# Substitutions in a minibinder against bacterial dihydrofolate reductase

The target is a bacterial dihydrofolate reductase.

Target sequence: MNIIVAVDENWAIGCRGDLLVRIPADHKMFRNETLGKVVVLGRKTMDTFPGGLPLQGRTNIVLTRNPEYQVKDAVAVHSVEELLEEVKKYDSRDVYVIGGDSVYRLLLPYCDTAHVTKIDRAYEADAYFPNLDEDGEWEITADSEEQTYFDTTYHFVKYERKR

Starting minibinder sequence: MSEEEIEEEFARQLKERLRERRREHPDEPGFFISGKELMSIMEDILERLGGDLDLKDLLREFMNNLDDHIVFGGNDVYIER

Modelled complex:
Amino acid sequence: MNIIVAVDENWAIGCRGDLLVRIPADHKMFRNETLGKVVVLGRKTMDTFPGGLPLQGRTNIVLTRNPEYQVKDAVAVHSVEELLEEVKKYDSRDVYVIGGDSVYRLLLPYCDTAHVTKIDRAYEADAYFPNLDEDGEWEITADSEEQTYFDTTYHFVKYERKR
Amino acid sequence: MSEEEIEEEFARQLKERLRERRREHPDEPGFFISGKELMSIMEDILERLGGDLDLKDLLREFMNNLDDHIVFGGNDVYIER
């Protein structure tokens, strides 16, 4: 499975349930990477979507402990085991974990690829992704040239588990 | 007004409200709008029209017609021209 995440200099991903920064090119990269694919997310993340609606043009799998949770046009799963059974229906290269912070930490052990947008700034934050640069099991296999949005620079970086 | 006429007028008014927001970002090919703000705009329009339409159904139809929209942690939608 894939991770897709945007992080700041400190591997922060959010603050008070909101994005740290909004970058149009990152927005487009996320859409282009996930469109027609399978996205895996927590209920809290689904609840932040406009109207609580699933991402259009993607198969949405929501991981939640609430057995009564239902959302039209998405699949609810209630454990990691149930999630892993559900994703067997798809090619693992087409499955993307998109957050939030607890879902990232829970599913990271089952992922072999991470698409990381690295933002060259530090923001006030209360949510973080594990630092893959300090993880001996991960290595960078692609790194874009430096990108700029106003006064902020960023990179698109691909991590893969070492083999 | 028929359900179809309400839907058409809703879409027309929504496009106008988004066009006003786009004018606030003249140096950009598009702009971000929060899901909360988008829902607030849609609620206001629907209340003025006085129909019995479900706001979530209207939002679903609106999102189906967008080529670009963002959902990642902050529930923002990116609107291009």
């Amino acid at each position: 499975m894939n991770i897709i995440v945007a992080v700041d200099e400190n591997w922060a991903i959010g603050c008070r349930g909101d994005l740290l920064v909004r970058i149009p090119a990152d927005h487009k990269m996320f859409r282009n990477e996930t469109l027609g694919k399978v996205v895996v997310l927590g209920r809290k993340t689904m609840d932040t979507f406009p109207g609580g609606l699933p991402l259009q043009g993607r198969t949405n799998i929501v991981l939640t402990r609430n057995p009564e949770y239902q959302v039209k046009d998405a699949v609810a799963v209630h454990s990691v085991e149930e999630l892993l059974e559900e994703v067997k229906k798809y090619d693992s290269r087409d499955v993307y974990v998109i957050g939030g912070d607890s879902v990232y930490r829970l599913l990271l052990p089952y992922c072999d690829t991470a698409h990381v947008t690295k933002i060259d700034r530090a923001y006030e934050a209360d949510a973080y992704f594990p630092n893959l640069d300090e993880d001996g099991e991960w290595e960078i296999t692609a790194d874009s040239e430096e990108q700029t949005y106003f006064d902020t620079t960023y990179h698109f970086v691909k991590y893969e588990r070492k083999r | 007004m028929s359900e179809e006429e309400i839907e058409e007028e809703f879409a027309r008014q929504l496009k106008e409200r988004l066009r006003e927001r786009r004018r606030e970002h003249p140096d950009e090919p598009g702009f971000f709008i929060s899901g909360k703000e988008l829902m607030s705009i849609m609620e206001d329009i629907l209340e003025r029209l006085g129909g019995d339409l479900d706001l979530k159904d209207l939002l679903r139809e609106f999102m189906n017609n967008l080529d670009d929209h963002i959902v990642f942690g902050g529930n923002d939608v990116y609107i291009e021209r």

All structures and changes in binding described here come from computation, not from measurement.

## Step 1: L59V and E80A

After L59V and E80A, predicted affinity for the target falls below that of the starting design. Leu59, in the binder's third helix, normally rests against target Pro50 and Leu53, while Glu80, in its second strand, forms a salt bridge with target Lys28. Valine has less reach and alanine has no charge, so either could be responsible. The variant cannot be placed reliably, and the starting design is kept.

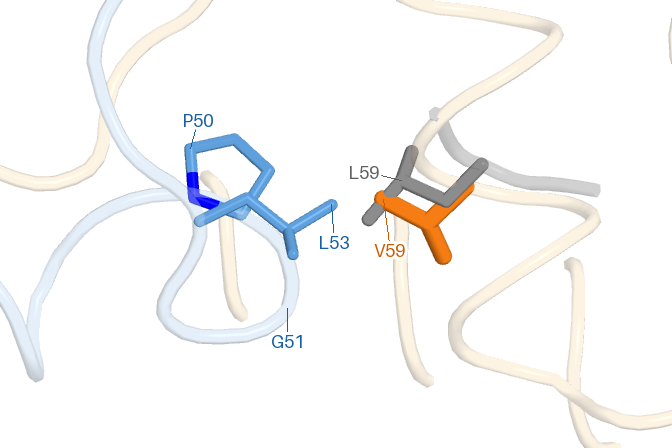
L59V beside target Pro50, Gly51 and Leu53, with the old side chain in gray, the new one in orange and target residues in blue. Throughout, dashed lines are the polar contacts of just the one model drawn; a bond that most other predictions lack is treated as absent in the text.

## Step 2: G74S

The G74S mutant is classed as strongly affinity-enhancing in the predictions. Binder loop residue Gly74 only grazes target Asp18, Leu19 and Arg22. Serine packs against Leu19, hydrogen-bonds to target Thr48 and makes a backbone hydrogen bond to Arg22. The binder's neighboring Asn75 also gains a hydrogen bond to the backbone of target Gly17. A small polar side chain probably helps seat this loop, and G74S is carried forward.

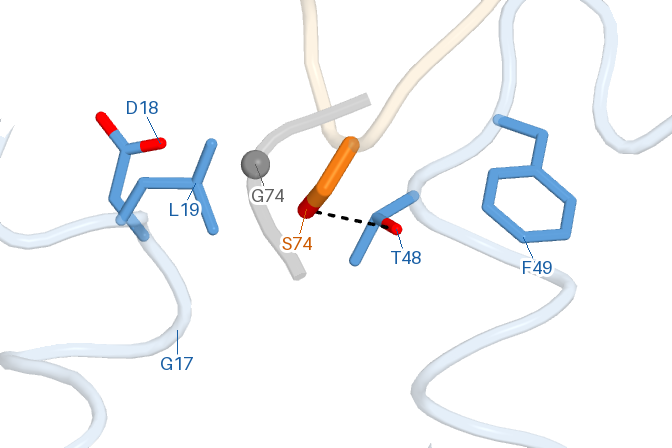
G74S with target Gly17, Asp18, Leu19, Thr48 and Phe49.

## Step 3: F32D, M39Q, R60Y and N64M

Once F32D, M39Q, R60Y and N64M are introduced, the modelled interaction weakens sharply. In the best design so far, first-strand Phe32 covers target Arg22, Ile23, Pro24 and His27, Met39 touches target Gly51, and Arg60 pairs with target Asp73; Asn64 is peripheral. Exchanging an aromatic ring for a charge and removing a salt bridge are both plausible costs. No dependable pose emerges to distinguish them, and the set is dropped.

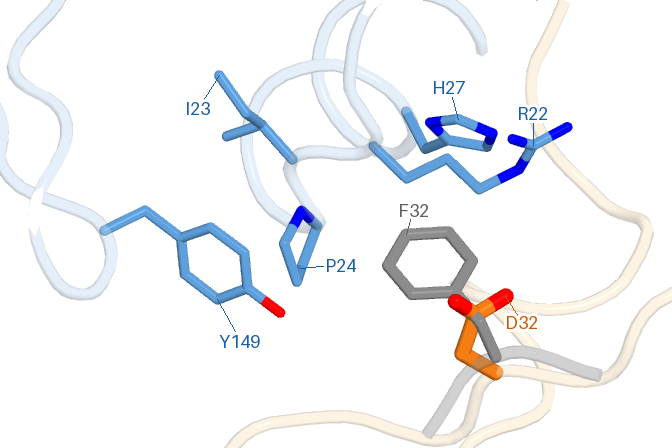
F32D, laid onto the earlier design's pose, with target Arg22, Ile23, Pro24, His27 and Tyr149.

## Step 4: N64L and V71Y

If N64L and V71Y are tested, they should come out about level with the best design so far. Binder position 64, in the third helix, hardly reaches target Gln56 with either side chain. In the loop, Tyr71 keeps valine's contacts with target His27 and Arg31 and extends to Lys28. The ring fits without evident benefit, and neither substitution is kept.

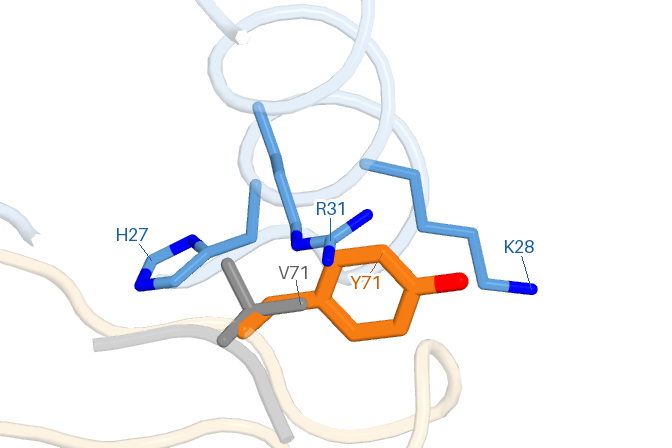
V71Y with target His27, Lys28 and Arg31.

## Step 5: K56R, L59I, D68N and E80D

Incorporating K56R, L59I, D68N and E80D is predicted to reduce affinity greatly. Beforehand, binder Lys56 hydrogen-bonds to the backbone of target Gly51, Leu59 and Glu80 hold the contacts described in step 1, and Asp68 skims target Arg31. Each substitution is conservative, but altered length or branching could disturb a close fit. The variant's placement is too uncertain to identify a cause, and it is discarded.

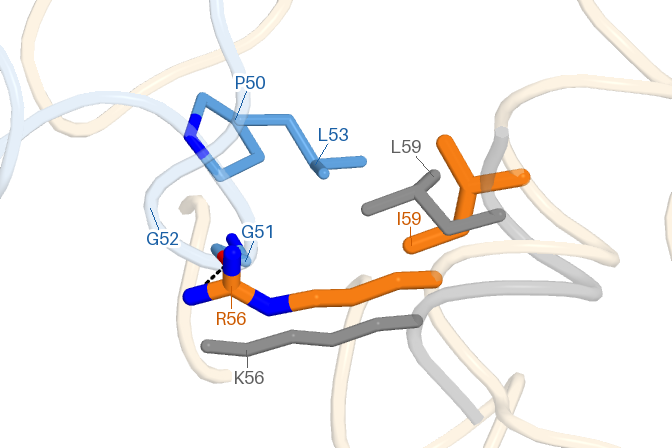
L59I and K56R with target Pro50, Gly51, Gly52 and Leu53.

## Step 6: H69F

With H69F in place, the binder is predicted to underperform the best design so far by a wide margin. Neither side chain at this loop position touches the target consistently, so direct contacts do not explain the result. Elsewhere, binder Met63 leaves target Leu53, and Ser74 loses its hold on target Leu19 and Arg22 while gaining a backbone hydrogen bond to Thr48. An indirect effect on loop shape is possible, and His69 stays.

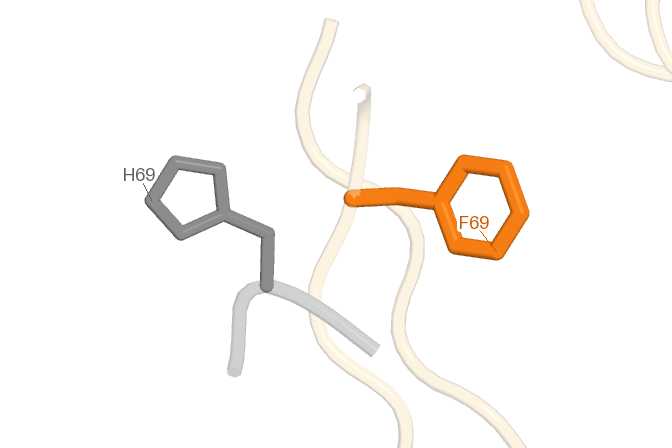
H69F, with no target residue close enough to be drawn.

## Step 7: V71E

Predicted affinity for the target is reduced after V71E. Glutamate retains valine's packing on target His27 and Arg31 and adds salt bridges to Arg31 and Arg58. However, binder Asp76 loses its contacts with target His27, and Met63 separates from target Leu53. These losses, or the cost of stripping water from a carboxylate, may outweigh the charge pairing. V71E is not kept.

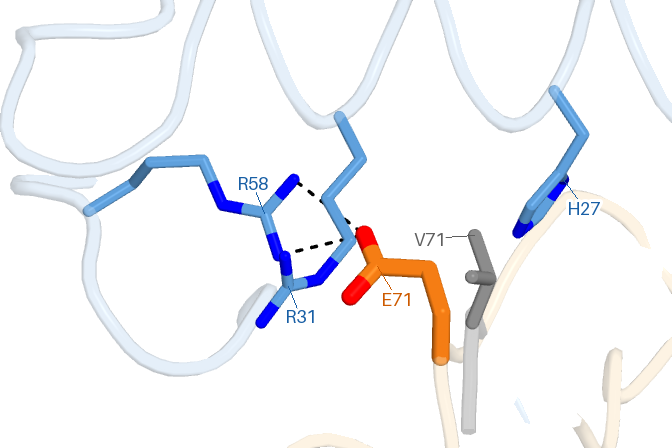
V71E with target His27, Arg31 and Arg58.

## Step 8: D67A, D68E, N75Q and E80D

The mutant carrying D67A, D68E, N75Q and E80D is computed to be strongly affinity-reducing. Binder Asp67 and Asp68 only brush target Arg31, whereas Asn75 hydrogen-bonds to target Asp18 and the backbones of Gly17 and Thr48. Lengthening Asn75 could misalign that network, and shortening Glu80 could strain its pairing with target Lys28. Without a trustworthy pose these remain conjectures, and the set is dropped.

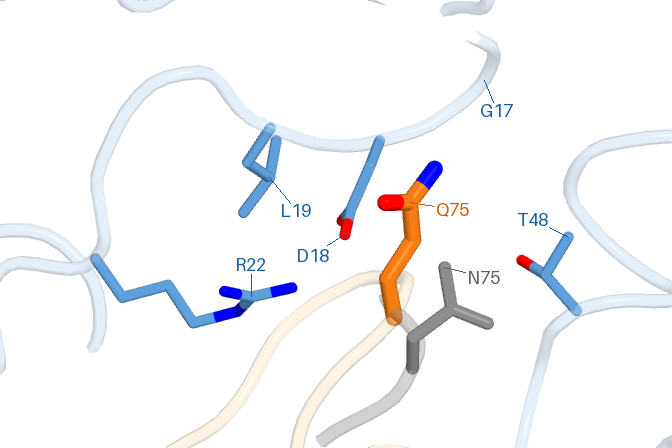
N75Q with target Gly17, Asp18, Leu19, Arg22 and Thr48.

## Step 9: G35N and V71Y

Once G35N and V71Y are introduced, the modelled interaction persists largely unaltered. Gly35, in the binder's second helix, scarcely meets target Pro50; asparagine packs against it and hydrogen-bonds to the backbone of target Thr48. Tyr71 again reaches target Lys28. Binder Ser74 meanwhile loses its hydrogen bond to Thr48, so gains and losses may cancel. The pair is not adopted here.

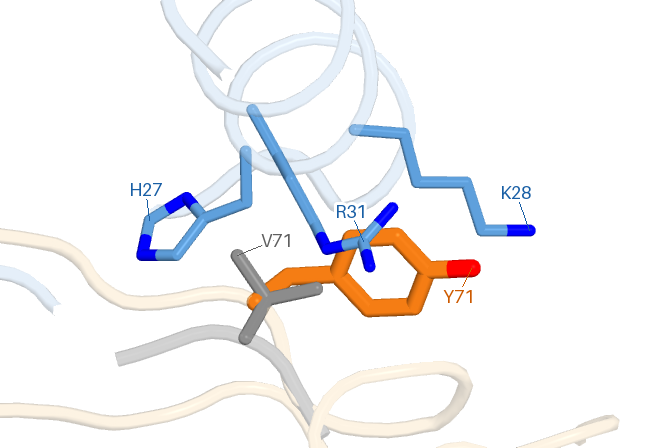
V71Y, in the double variant, with target His27, Lys28 and Arg31.

## Step 10: V71Y

If V71Y is tested alone, it should roughly tie with the best design so far. The ring adds target Lys28 to the His27 and Arg31 contacts, and binder Tyr78 now touches His27. This isolates tyrosine as tolerated but neutral in this background, and Val71 remains.

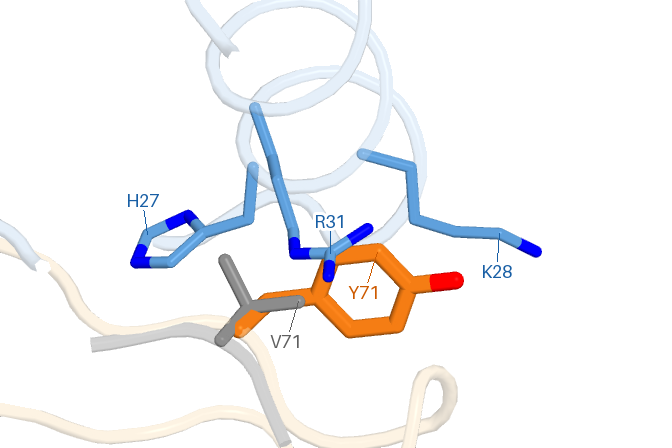
V71Y alone with target His27, Lys28 and Arg31.

## Step 11: G35N and N64L

Incorporating G35N and N64L is expected to lower affinity substantially. Asn35 engages target Thr48 and Pro50 as before, and Leu64 now packs on target Gln56, but binder Ser74 loses its backbone hydrogen bond to target Arg22. Each substitution was tolerated alongside V71Y, and the contacts do not clearly account for so large a drop. The pair is discarded.

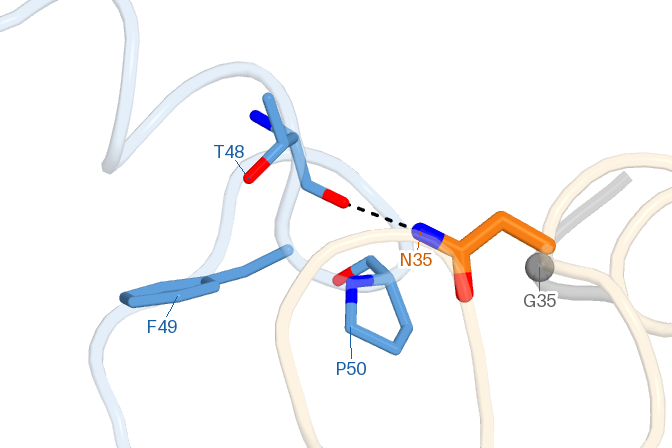
G35N with target Thr48, Phe49 and Pro50.

## Step 12: L59M, D67S, Y78K and E80K

With L59M, D67S, Y78K and E80K in place, the binder is predicted to fall far behind the best design so far. Binder Tyr78 originally packs on target Pro24, and Glu80 pairs with target Lys28. Lysines here would bring positive charge toward Lys28, a likely source of repulsion. The Leu59 patch and marginal Asp67 also change, and no reliable pose is found, so the cause is unresolved. None is kept.

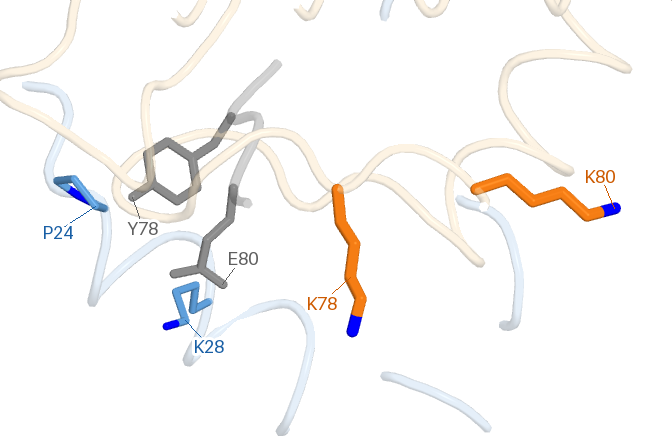
Y78K and E80K, laid onto the earlier design's pose, with target Pro24 and Lys28.

## Step 13: G35N, V71Y, D76H and Y78F

Predicted affinity for the target improves after G35N, V71Y, D76H and Y78F. Asn35 and Tyr71 repeat their earlier contacts. In the binder's second strand, His76 gives up aspartate's salt bridge with target Arg22 but hydrogen-bonds to and packs against both Arg22 and His27. Phe78 spreads from target Pro24 onto His27 and Lys28.

Because G35N with V71Y was neutral, the strand substitutions probably matter, perhaps by covering this surface more fully with rings, although neither is tested alone. All four are carried forward.

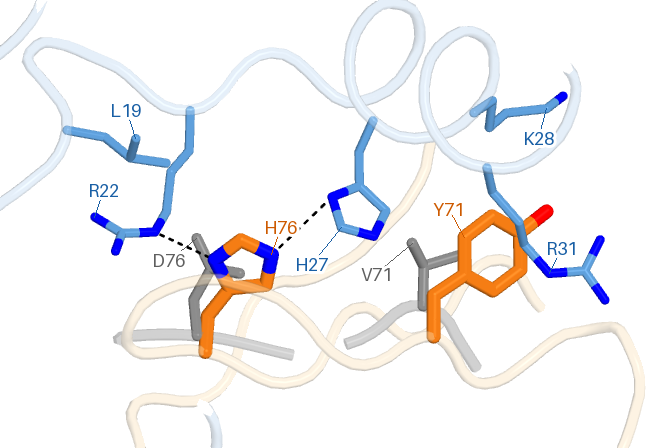
D76H and V71Y with target Leu19, Arg22, His27, Lys28 and Arg31.

## Step 14: D68V and F72P

The mutant combining D68V and F72P is predicted to be strongly affinity-enhancing. The binder shifts on the target. Where its Phe72 lay on target Pro50, Pro72 sits against Phe30, Phe49 and Ile98. Val68 makes a backbone hydrogen bond to target Arg31, which aspartate only grazed, and binder Arg60 regains the salt bridge to target Asp73 lost in step 13.

Compact, rigid proline may shape the loop to enter this hydrophobic pocket, but its contribution cannot be separated from valine's. Both are carried forward.

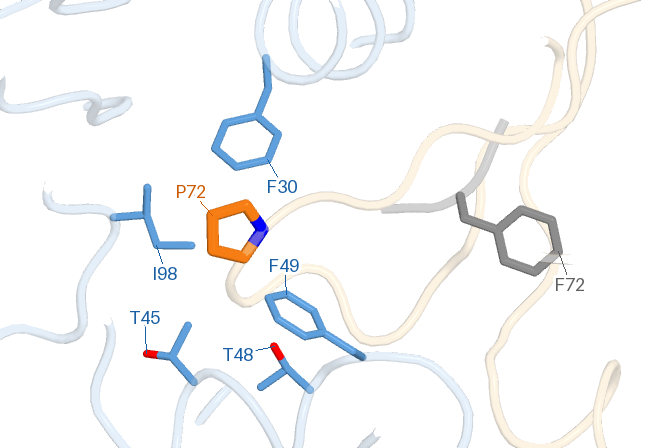
F72P, with the old binder laid onto the new pose, beside target Phe30, Thr45, Thr48, Phe49 and Ile98.

## Step 15: E28V and K56D

Once E28V and K56D are introduced, the modelled interaction weakens. Binder loop residue 28 goes from faint contact with target Phe150 to no consistent contact. Asp56 still touches target Leu53, but binder Met63 loses target Pro50. A short acidic side chain may suit this nonpolar patch less well than lysine's long stem, though neither substitution is isolated. Both are dropped.

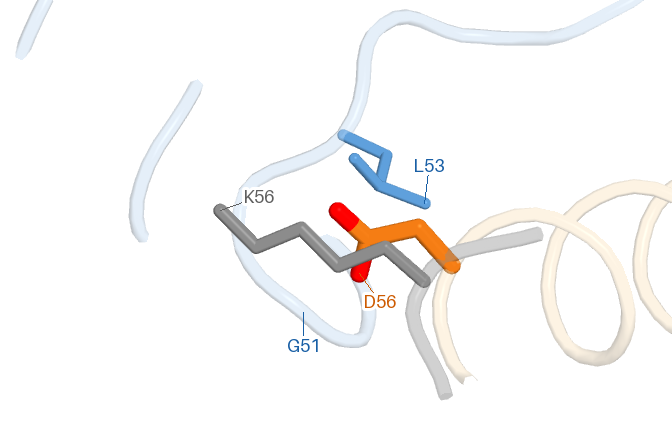
K56D with target Gly51 and Leu53.

## Step 16: M63Q

If M63Q is tested, it should come out about even with the best design so far. Met63, in the binder's third helix, lies on target Pro50 and Leu53. Glutamine instead packs on target Gln56 and hydrogen-bonds to its backbone. The polar contact apparently offsets the lost hydrophobic packing, and Met63 is retained.

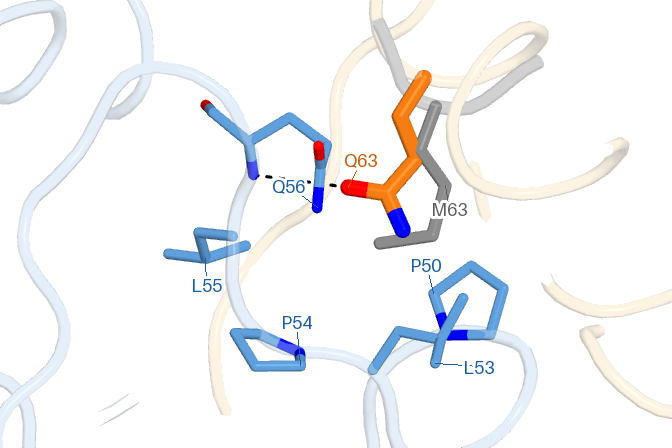
M63Q with target Pro50, Leu53, Pro54, Leu55 and Gln56.

## Step 17: F32L, L66F, S74D and F78Y

Incorporating F32L, L66F, S74D and F78Y is predicted to cut affinity sharply. Of Phe32's target contacts, Leu32 keeps only Arg22, and Tyr78 keeps only Pro24; binder position 66 stays peripheral. Asp74 gains a salt bridge with target Arg22 but sits near the like-charged target Asp18, which loses its hydrogen bond to binder Asn75. Reduced packing and charge repulsion may both contribute, and the set is not kept.

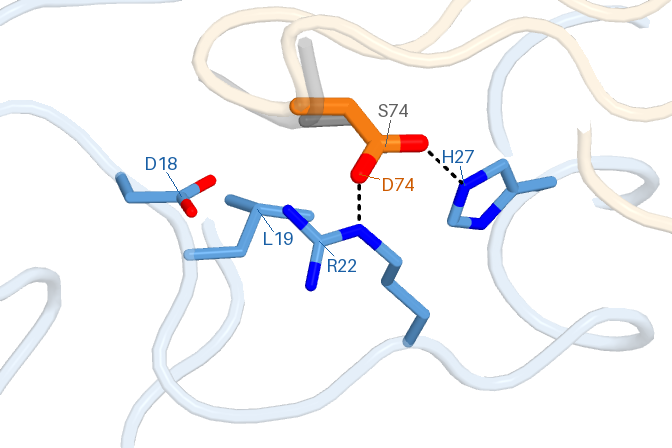
S74D with target Asp18, Leu19, Arg22 and His27.

## The final design

The best design overall comes from step 14 and carries G35N, D68V, V71Y, F72P, G74S, D76H and Y78F. It is predicted to bind far better than the starting design, with a confidently modelled interface.

Final sequence: MSEEEIEEEFARQLKERLRERRREHPDEPGFFISNKELMSIMEDILERLGGDLDLKDLLREFMNNLDVHIYPGSNHVFIER

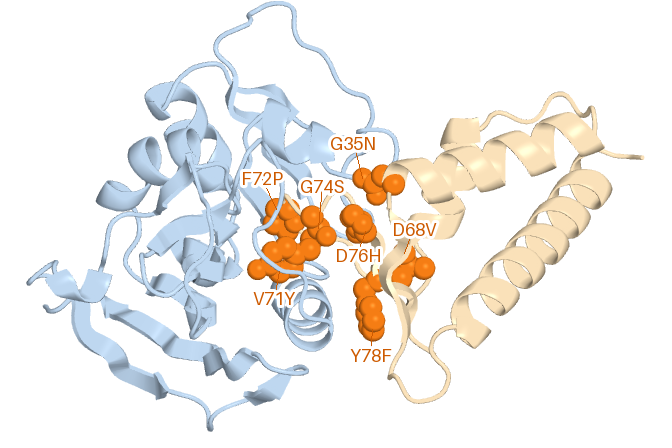
The whole final complex, with the target in pale blue, the binder in pale orange and side chains that differ from the start as orange spheres.

## What the predictions favor for this target

The predictions favor a binder loop that combines hydrophobic fit with short polar groups. In the final pose, binder Ile70 lies on target Phe49, Pro50 and Leu55, and Pro72 on Phe30, Phe49 and Ile98. Tyr71 packs among target Leu19, His27 and Phe30 and hydrogen-bonds to Asp26, while His69 now meets target His27, Lys28 and Arg31. Binder Gly73, Ser74 and Asn75 supply hydrogen bonds to the target's Gly17–Arg22 loop and Thr48. Serine at 74 is the only gain traced to a single substitution.

Around this loop, the models favor rings at binder positions 32, 76 and 78 against the target's Arg22–Lys28 stretch, leucine at 59 against target Pro50 and Leu53, and glutamate at 80 opposite target Lys28. Support for these comes from combined substitutions and is less direct. Position 63 accepts methionine or glutamine.

The predictions argue against phenylalanine at binder position 69 and glutamate at 71, both tested before the pose shifted. More tentatively, they disfavor losing the ring at 32, or placing positive charge near target Lys28 or negative charge near target Asp18. An added salt bridge or hydrogen bond does not ensure better predicted binding, particularly when neighboring contacts are lost.